A phenylalanine stands out on one helix of our target, the hydrogenase maturation protease from Chloroflexota. The starting design, a minibinder of 81 residues, gathers nonpolar side chains around this ring and also covers a neighboring, leucine-rich target helix.

Target sequence: MQPEKRRVVLGLGNLLCRDEGIGIHAVQALEQACGEQAGFEWVDGGVLGMSLLPLVEECSHLLVLDAVDAGLPEGSLVELSKEEIPLFAGIRMSEHQVGFQDVLGLASLRGNLPEHVRLLGVQPADLSAGMELSREAAAALPAILERSRAVISEWGHFS

Starting binder: MKEIEKKKFTEKEKEFLRAVKSGEFPEEYYPEDYLRVYRIVPEAILEYYGLDENTRISWELFAKLFKEISKKILELLGEEQ

The phenylalanine is target F88, and the neighboring helix carries L104, L106 and L109. Each variant is made from the best design so far, the baseline, and compared with it. All structures and binding outcomes here come from computation, not experiment.

## Variant 1: F25G

In the F25G variant, the binder's predicted hold on the target is weaker. Binder F25 reaches from a loop to lie against target L109 and R110. Glycine removes the ring and frees the backbone, and either change could explain why the binder can no longer be placed reliably. We keep F25.

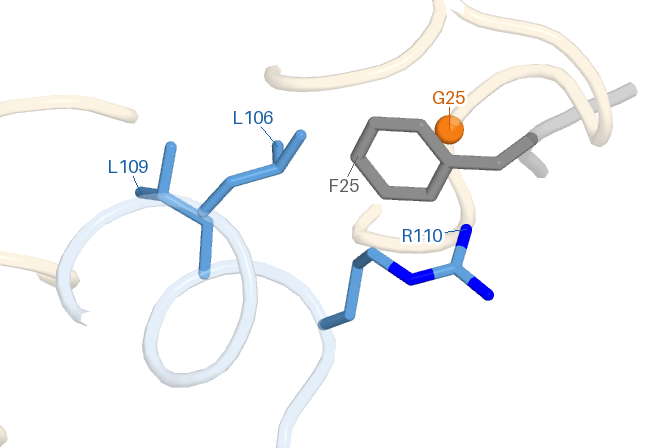
F25G beside target L106, L109 and R110, with the old side chain in gray, the new residue in orange and target residues in blue. Throughout, dashed lines are the polar contacts of just the one model drawn; the description keeps to bonds found in a majority of the models.

## Variant 2: F66I

Relative to the baseline, F66I makes the modelled interaction much weaker. F66, on binder helix 4, also rests on target L109. The variant has no dependable pose, but isoleucine is hydrophobic too, so the ring's reach or shape probably matters. F66 stays.

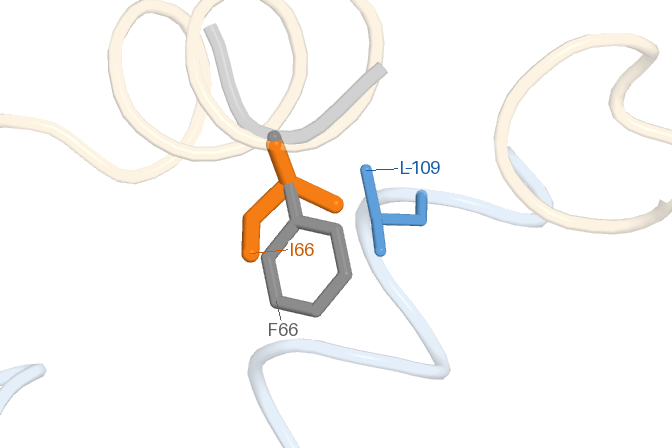
F66I next to target L109.

## Variant 3: V20K

Taken alone, V20K is expected to bind about as tightly as the baseline. On binder helix 2, valine only grazes target L109, and lysine finds no lasting partner. Binder S22 gains contact with target R110 while binder Y38 loses its packing on target L106, perhaps an even trade. The mutation is not kept.

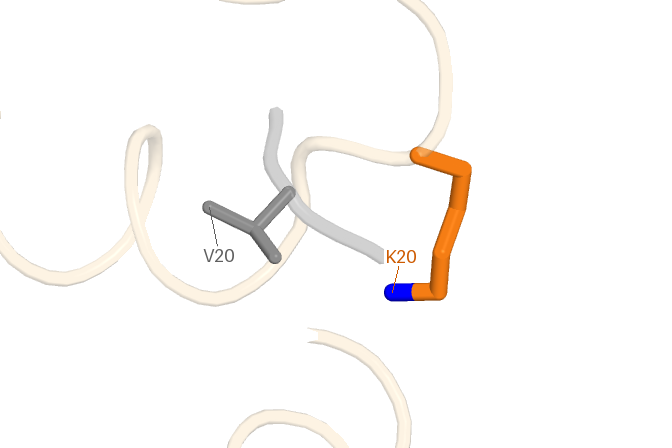
V20K, with the old binder laid onto the new pose and no target residue near enough to draw.

## Variant 4: A63W

With A63W, the computed hold on the target is much weaker. The alanine, on binder helix 4, just brushes target L109. Tryptophan may be too bulky for the space, although there is no trustworthy pose in which to check. We discard it.

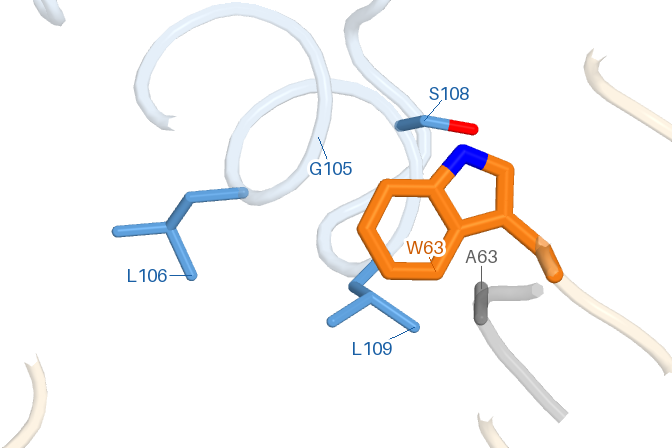
A63W among target G105, L106, S108 and L109.

## Variant 5: F25H/L35R

Compared with the baseline, F25H/L35R weakens the predicted interaction. Binder F25 covers target L109 and R110, while L35, on binder helix 3, meets target V98. Both replacements bring polarity to largely nonpolar contacts, and the binder's placement becomes uncertain. We cannot divide the blame, and neither is kept.

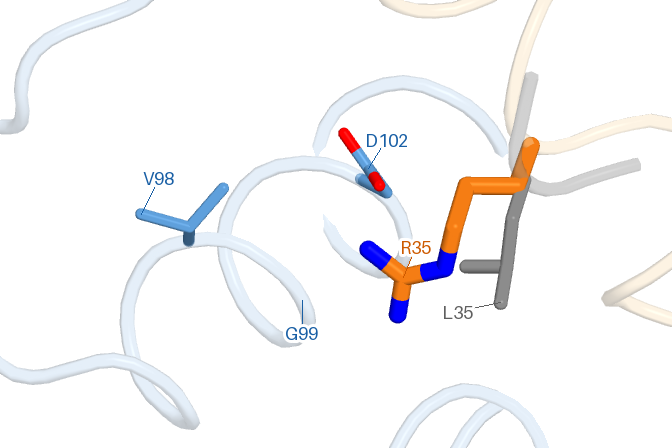
L35R near target V98, G99 and D102.

## Variant 6: W59I

On its own, W59I is expected to bind less tightly than the baseline. W59, on binder helix 4, nestles among target K82, I85, L87, L104, G105, S108 and L113, and hydrogen bonds to the K82 backbone. Isoleucine has neither the broad ring nor its NH donor, which may be why no clear pose emerges. W59 stays.

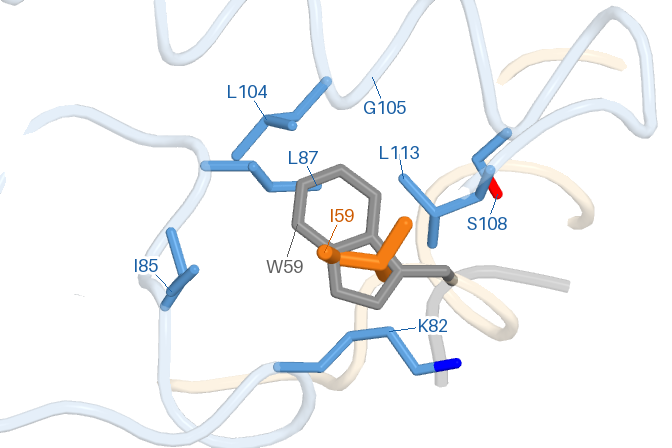
W59I amid target K82, I85, L87, L104, G105, S108 and L113.

## Variant 7: F62R

In the F62R variant, the modelled hold is weaker. F62, on binder helix 4, lies against target L87 and F88. The variant's placement is unresolved, but a charge would probably be costly to bury against these nonpolar groups. The baseline is still the starting design.

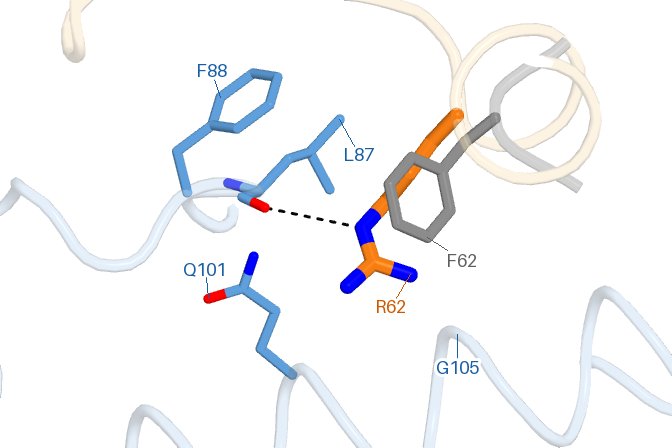
F62R with target L87, F88, Q101 and G105.

## Variant 8: Y29V/P42L

Relative to the baseline, Y29V/P42L makes the predicted interaction much stronger. Binder loop residue 29 trades target M50, L53 and L106 for R110. On binder helix 3, L42 keeps proline's contact with target F88 and adds I91. Elsewhere, binder F62 gains target G105 and L109, while binder Y38, I57 and W59 lose some packing.

Leucine plausibly offers more nonpolar surface and a steadier helix, but neither mutation is tested separately. Both enter the baseline.

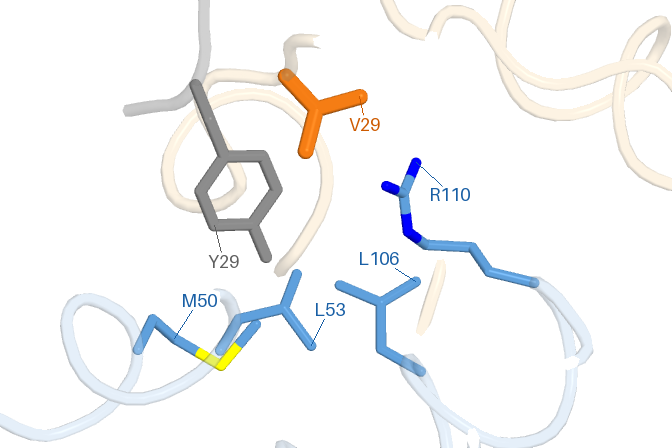
Y29V with target M50, L53, L106 and R110.

## Variant 9: E53R/I57H

As a pair, E53R/I57H is expected to bind less tightly than the new baseline. Both positions lie in a binder loop. Residue 53 still skims target F88 and A89 but loses its faint contact with R92, while residue 57 keeps target F88 and adds L87. Charge repulsion or histidine's polarity could contribute, though the contacts do not settle it. Both are dropped.

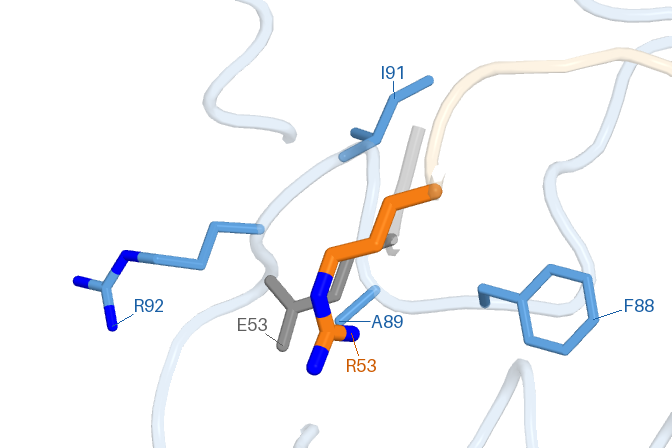
E53R near target F88, A89, I91 and R92.

## Variant 10: F16P

With F16P, the computed hold is much weaker. F16, on binder helix 2, leans on target L106, whereas proline makes no stable contact. Lacking a backbone NH, proline may also disrupt the helix. We keep F16.

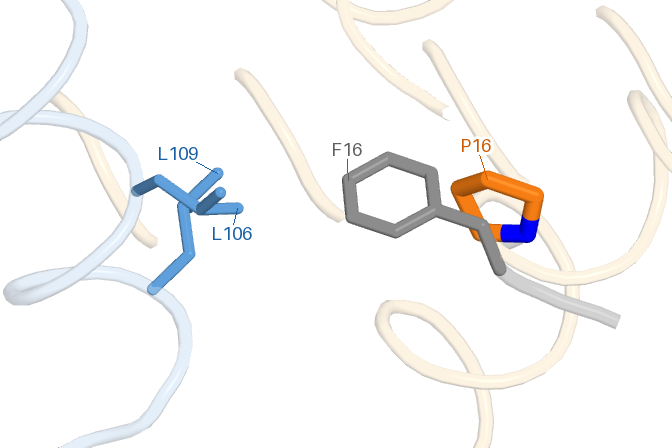
F16P beside target L106 and L109.

## Variant 11: R39Y

Against the baseline, R39Y strengthens the modelled interaction. On binder helix 3, arginine hydrogen bonds to the backbone of target Q97 and forms a salt bridge with D102. Tyrosine instead packs against target G90 and D102 and hydrogen bonds to the latter. A flat ring may suit the surface that glycine leaves open, while its hydroxyl still partners the acid. Y39 joins the baseline.

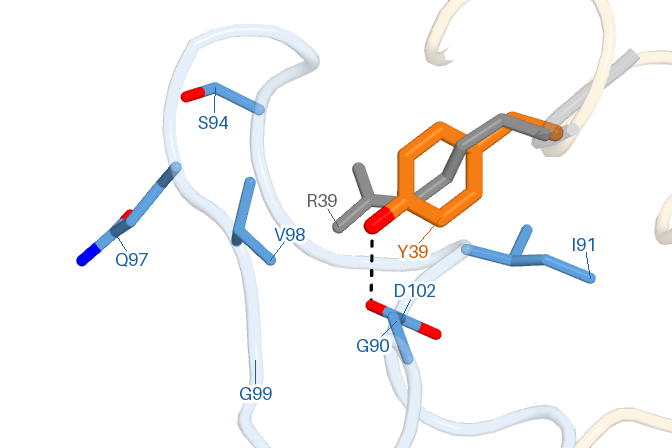
R39Y among target residues including G90, Q97 and D102.

## Variant 12: I45T/W59M

Together, I45T/W59M is predicted to bind far less tightly than the baseline. On binder helix 3, threonine loses isoleucine's contact with target F88. Binder M59 still reaches target L87, L104, S108 and L113, but gives up K82 and E83, including the hydrogen bond to K82. Either loss could matter, and we keep neither mutation.

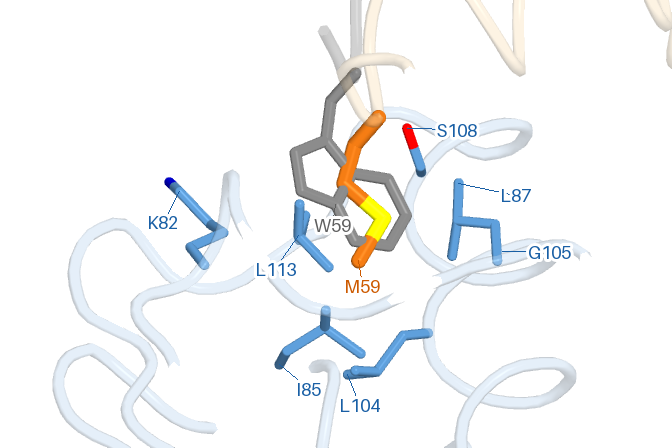
W59M amid target residues including K82, L87, L104, S108 and L113.

## Variant 13: Y39T

In the Y39T variant, the predicted hold is much weaker. The contacts with target G90 and D102 vanish, as does a salt bridge that binder E53 makes with target R92 in this baseline. Threonine has a hydroxyl too, but seems too short to reach the acid as tyrosine and arginine do. Y39 stays.

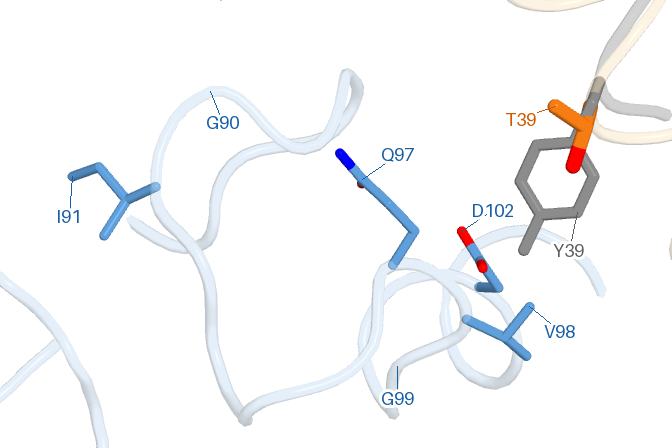
Y39T with target residues including G90, I91 and D102.

## Variant 14: I45F/E53K

Relative to the baseline, I45F/E53K makes the computed interaction weaker. Binder residue 45 shifts from target F88 to L87, and residue 53 loses its salt bridge with target R92. Binder L42 and L46 also lose target I91, and binder Y39 loses target G90, suggesting that helix 3 sits differently. The pair is discarded.

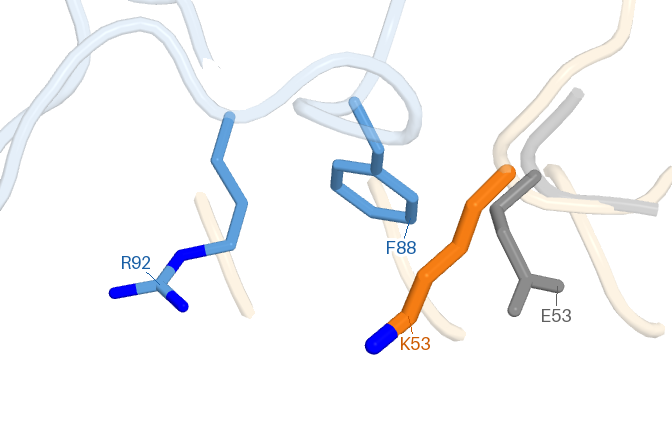
E53K, from the I45F/E53K pair, beside target F88 and R92.

## Variant 15: F16I/F62L

The F16I/F62L variant is expected to bind less tightly than the baseline. Binder residue 16 loses target L106, while residue 62 keeps target L87 and F88 but loses G105 and L109. Contacts shift elsewhere too, and gains such as a hydrogen bond from binder Y34 to target R110 apparently fail to compensate. Both rings stay.

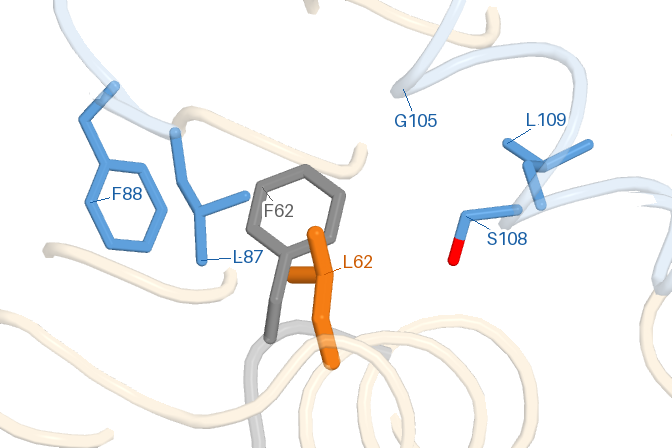
F62L among target L87, F88, G105, S108 and L109.

## Variant 16: L46H

With L46H, the modelled hold is weaker. On binder helix 3, histidine touches target F88 and I91 just as leucine does, but its polar ring probably suits them less well. Binder Y39 also slips off target G90, and binder E53 off target F88. We keep L46.

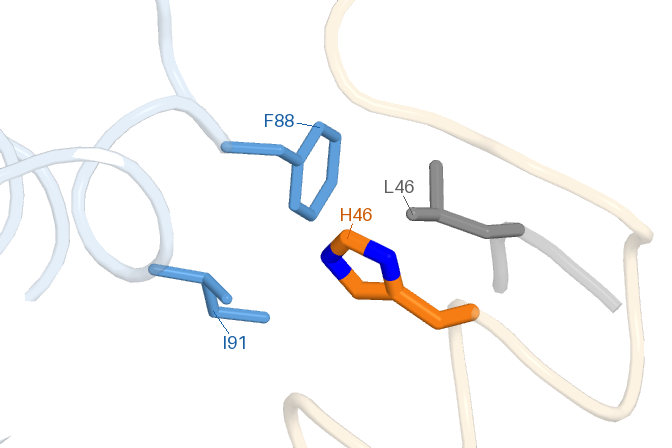
L46H next to target F88 and I91.

## Variant 17: E53K

Compared with the baseline, E53K makes the predicted interaction neither stronger nor weaker. Lysine still rests on target F88, but the salt bridge with target R92 gives way to neighboring positive charges. Water may screen these flexible side chains enough that the pairing counts for little. E53 stays, and I45F becomes the likelier cause of the loss in variant 14.

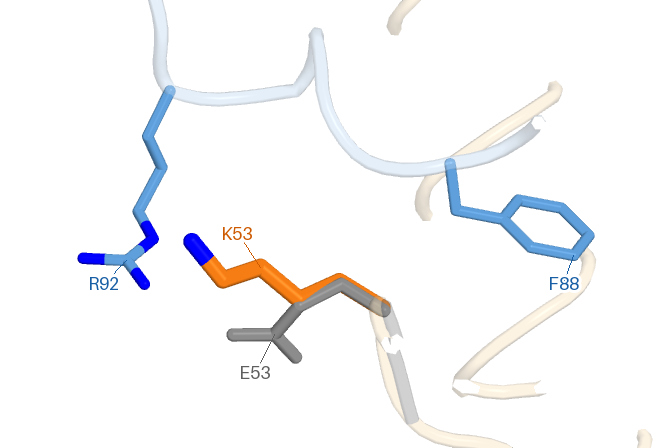
E53K beside target F88 and R92.

## Variant 18: E43I/E53K

As a pair, E43I/E53K is expected to bind less tightly than the baseline. Residue 43, on binder helix 3, touches target I91 before and after, and binder K53 again sits near target R92 in place of the salt bridge. Since E53K alone changes little, suspicion falls on E43I or the combination, for reasons the contacts do not reveal. Neither is kept.

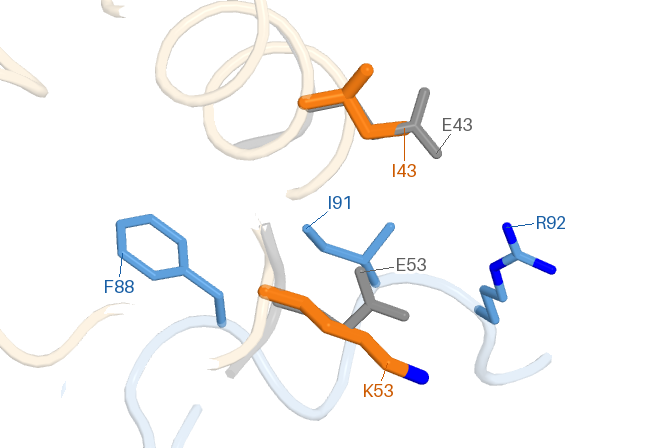
E43I and E53K with target F88, I91 and R92.

## Variant 19: A63I

In the A63I variant, the binder's predicted hold is stronger. Where alanine hardly reaches target L109, isoleucine packs against both S108 and L109. Recall that tryptophan fares much worse here, on an earlier baseline: the gap seems to suit a medium-sized side chain. I63 is carried forward.

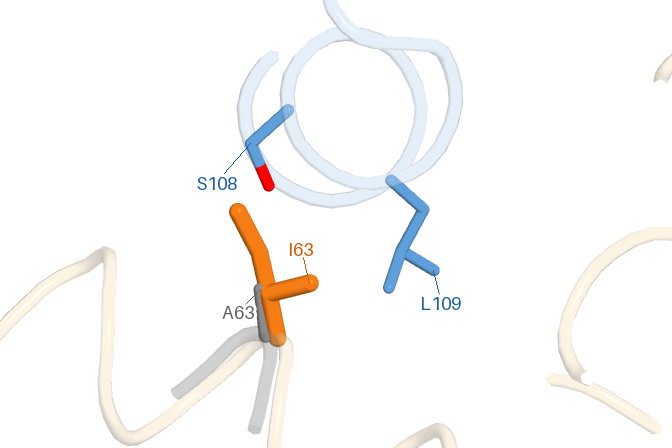
A63I against target S108 and L109.

## The resulting design

Best binder overall: MKEIEKKKFTEKEKEFLRAVKSGEFPEEVYPEDYLRVYYIVLEAILEYYGLDENTRISWELFIKLFKEISKKILELLGEEQ

This design carries Y29V/R39Y/P42L/A63I. It is predicted to bind far better than the start, and its interface is modelled with confidence.

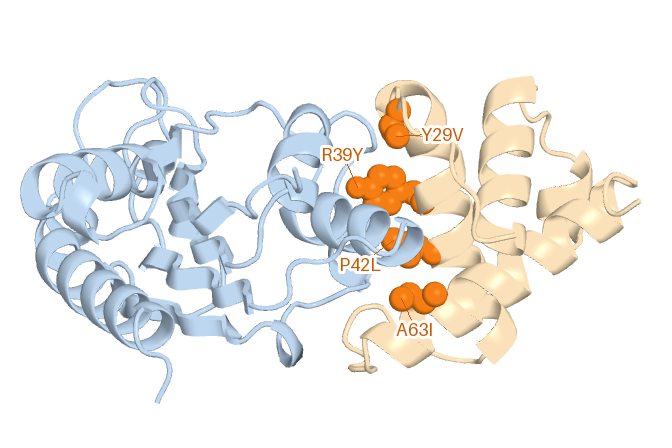
The whole final complex, with the target pale blue, the binder pale orange and side chains that differ from the start as orange spheres.

## What this target wants

The predictions favor nonpolar cover over two neighboring patches. Target F88 takes the aliphatic binder residues L42, I45, L46 and I57, with L42 and L46 extending to target I91. Target L106 and L109 favor aromatic rings at binder positions 16, 25 and 66, plus a medium-sized hydrophobe at 63. Binder F62 spans both patches. Binder V29 and L42 are supported only as a pair.

The predictions also favor aromatics that combine packing with a hydrogen bond: binder W59 to the backbone of target K82, and binder Y39 to target D102. Binder positions 20 and 53 each tolerate lysine. They disfavor shrinking the interface aromatics, putting polar groups against the nonpolar patches, introducing proline at binder position 16, and adding large rings at 63 or, probably, 45.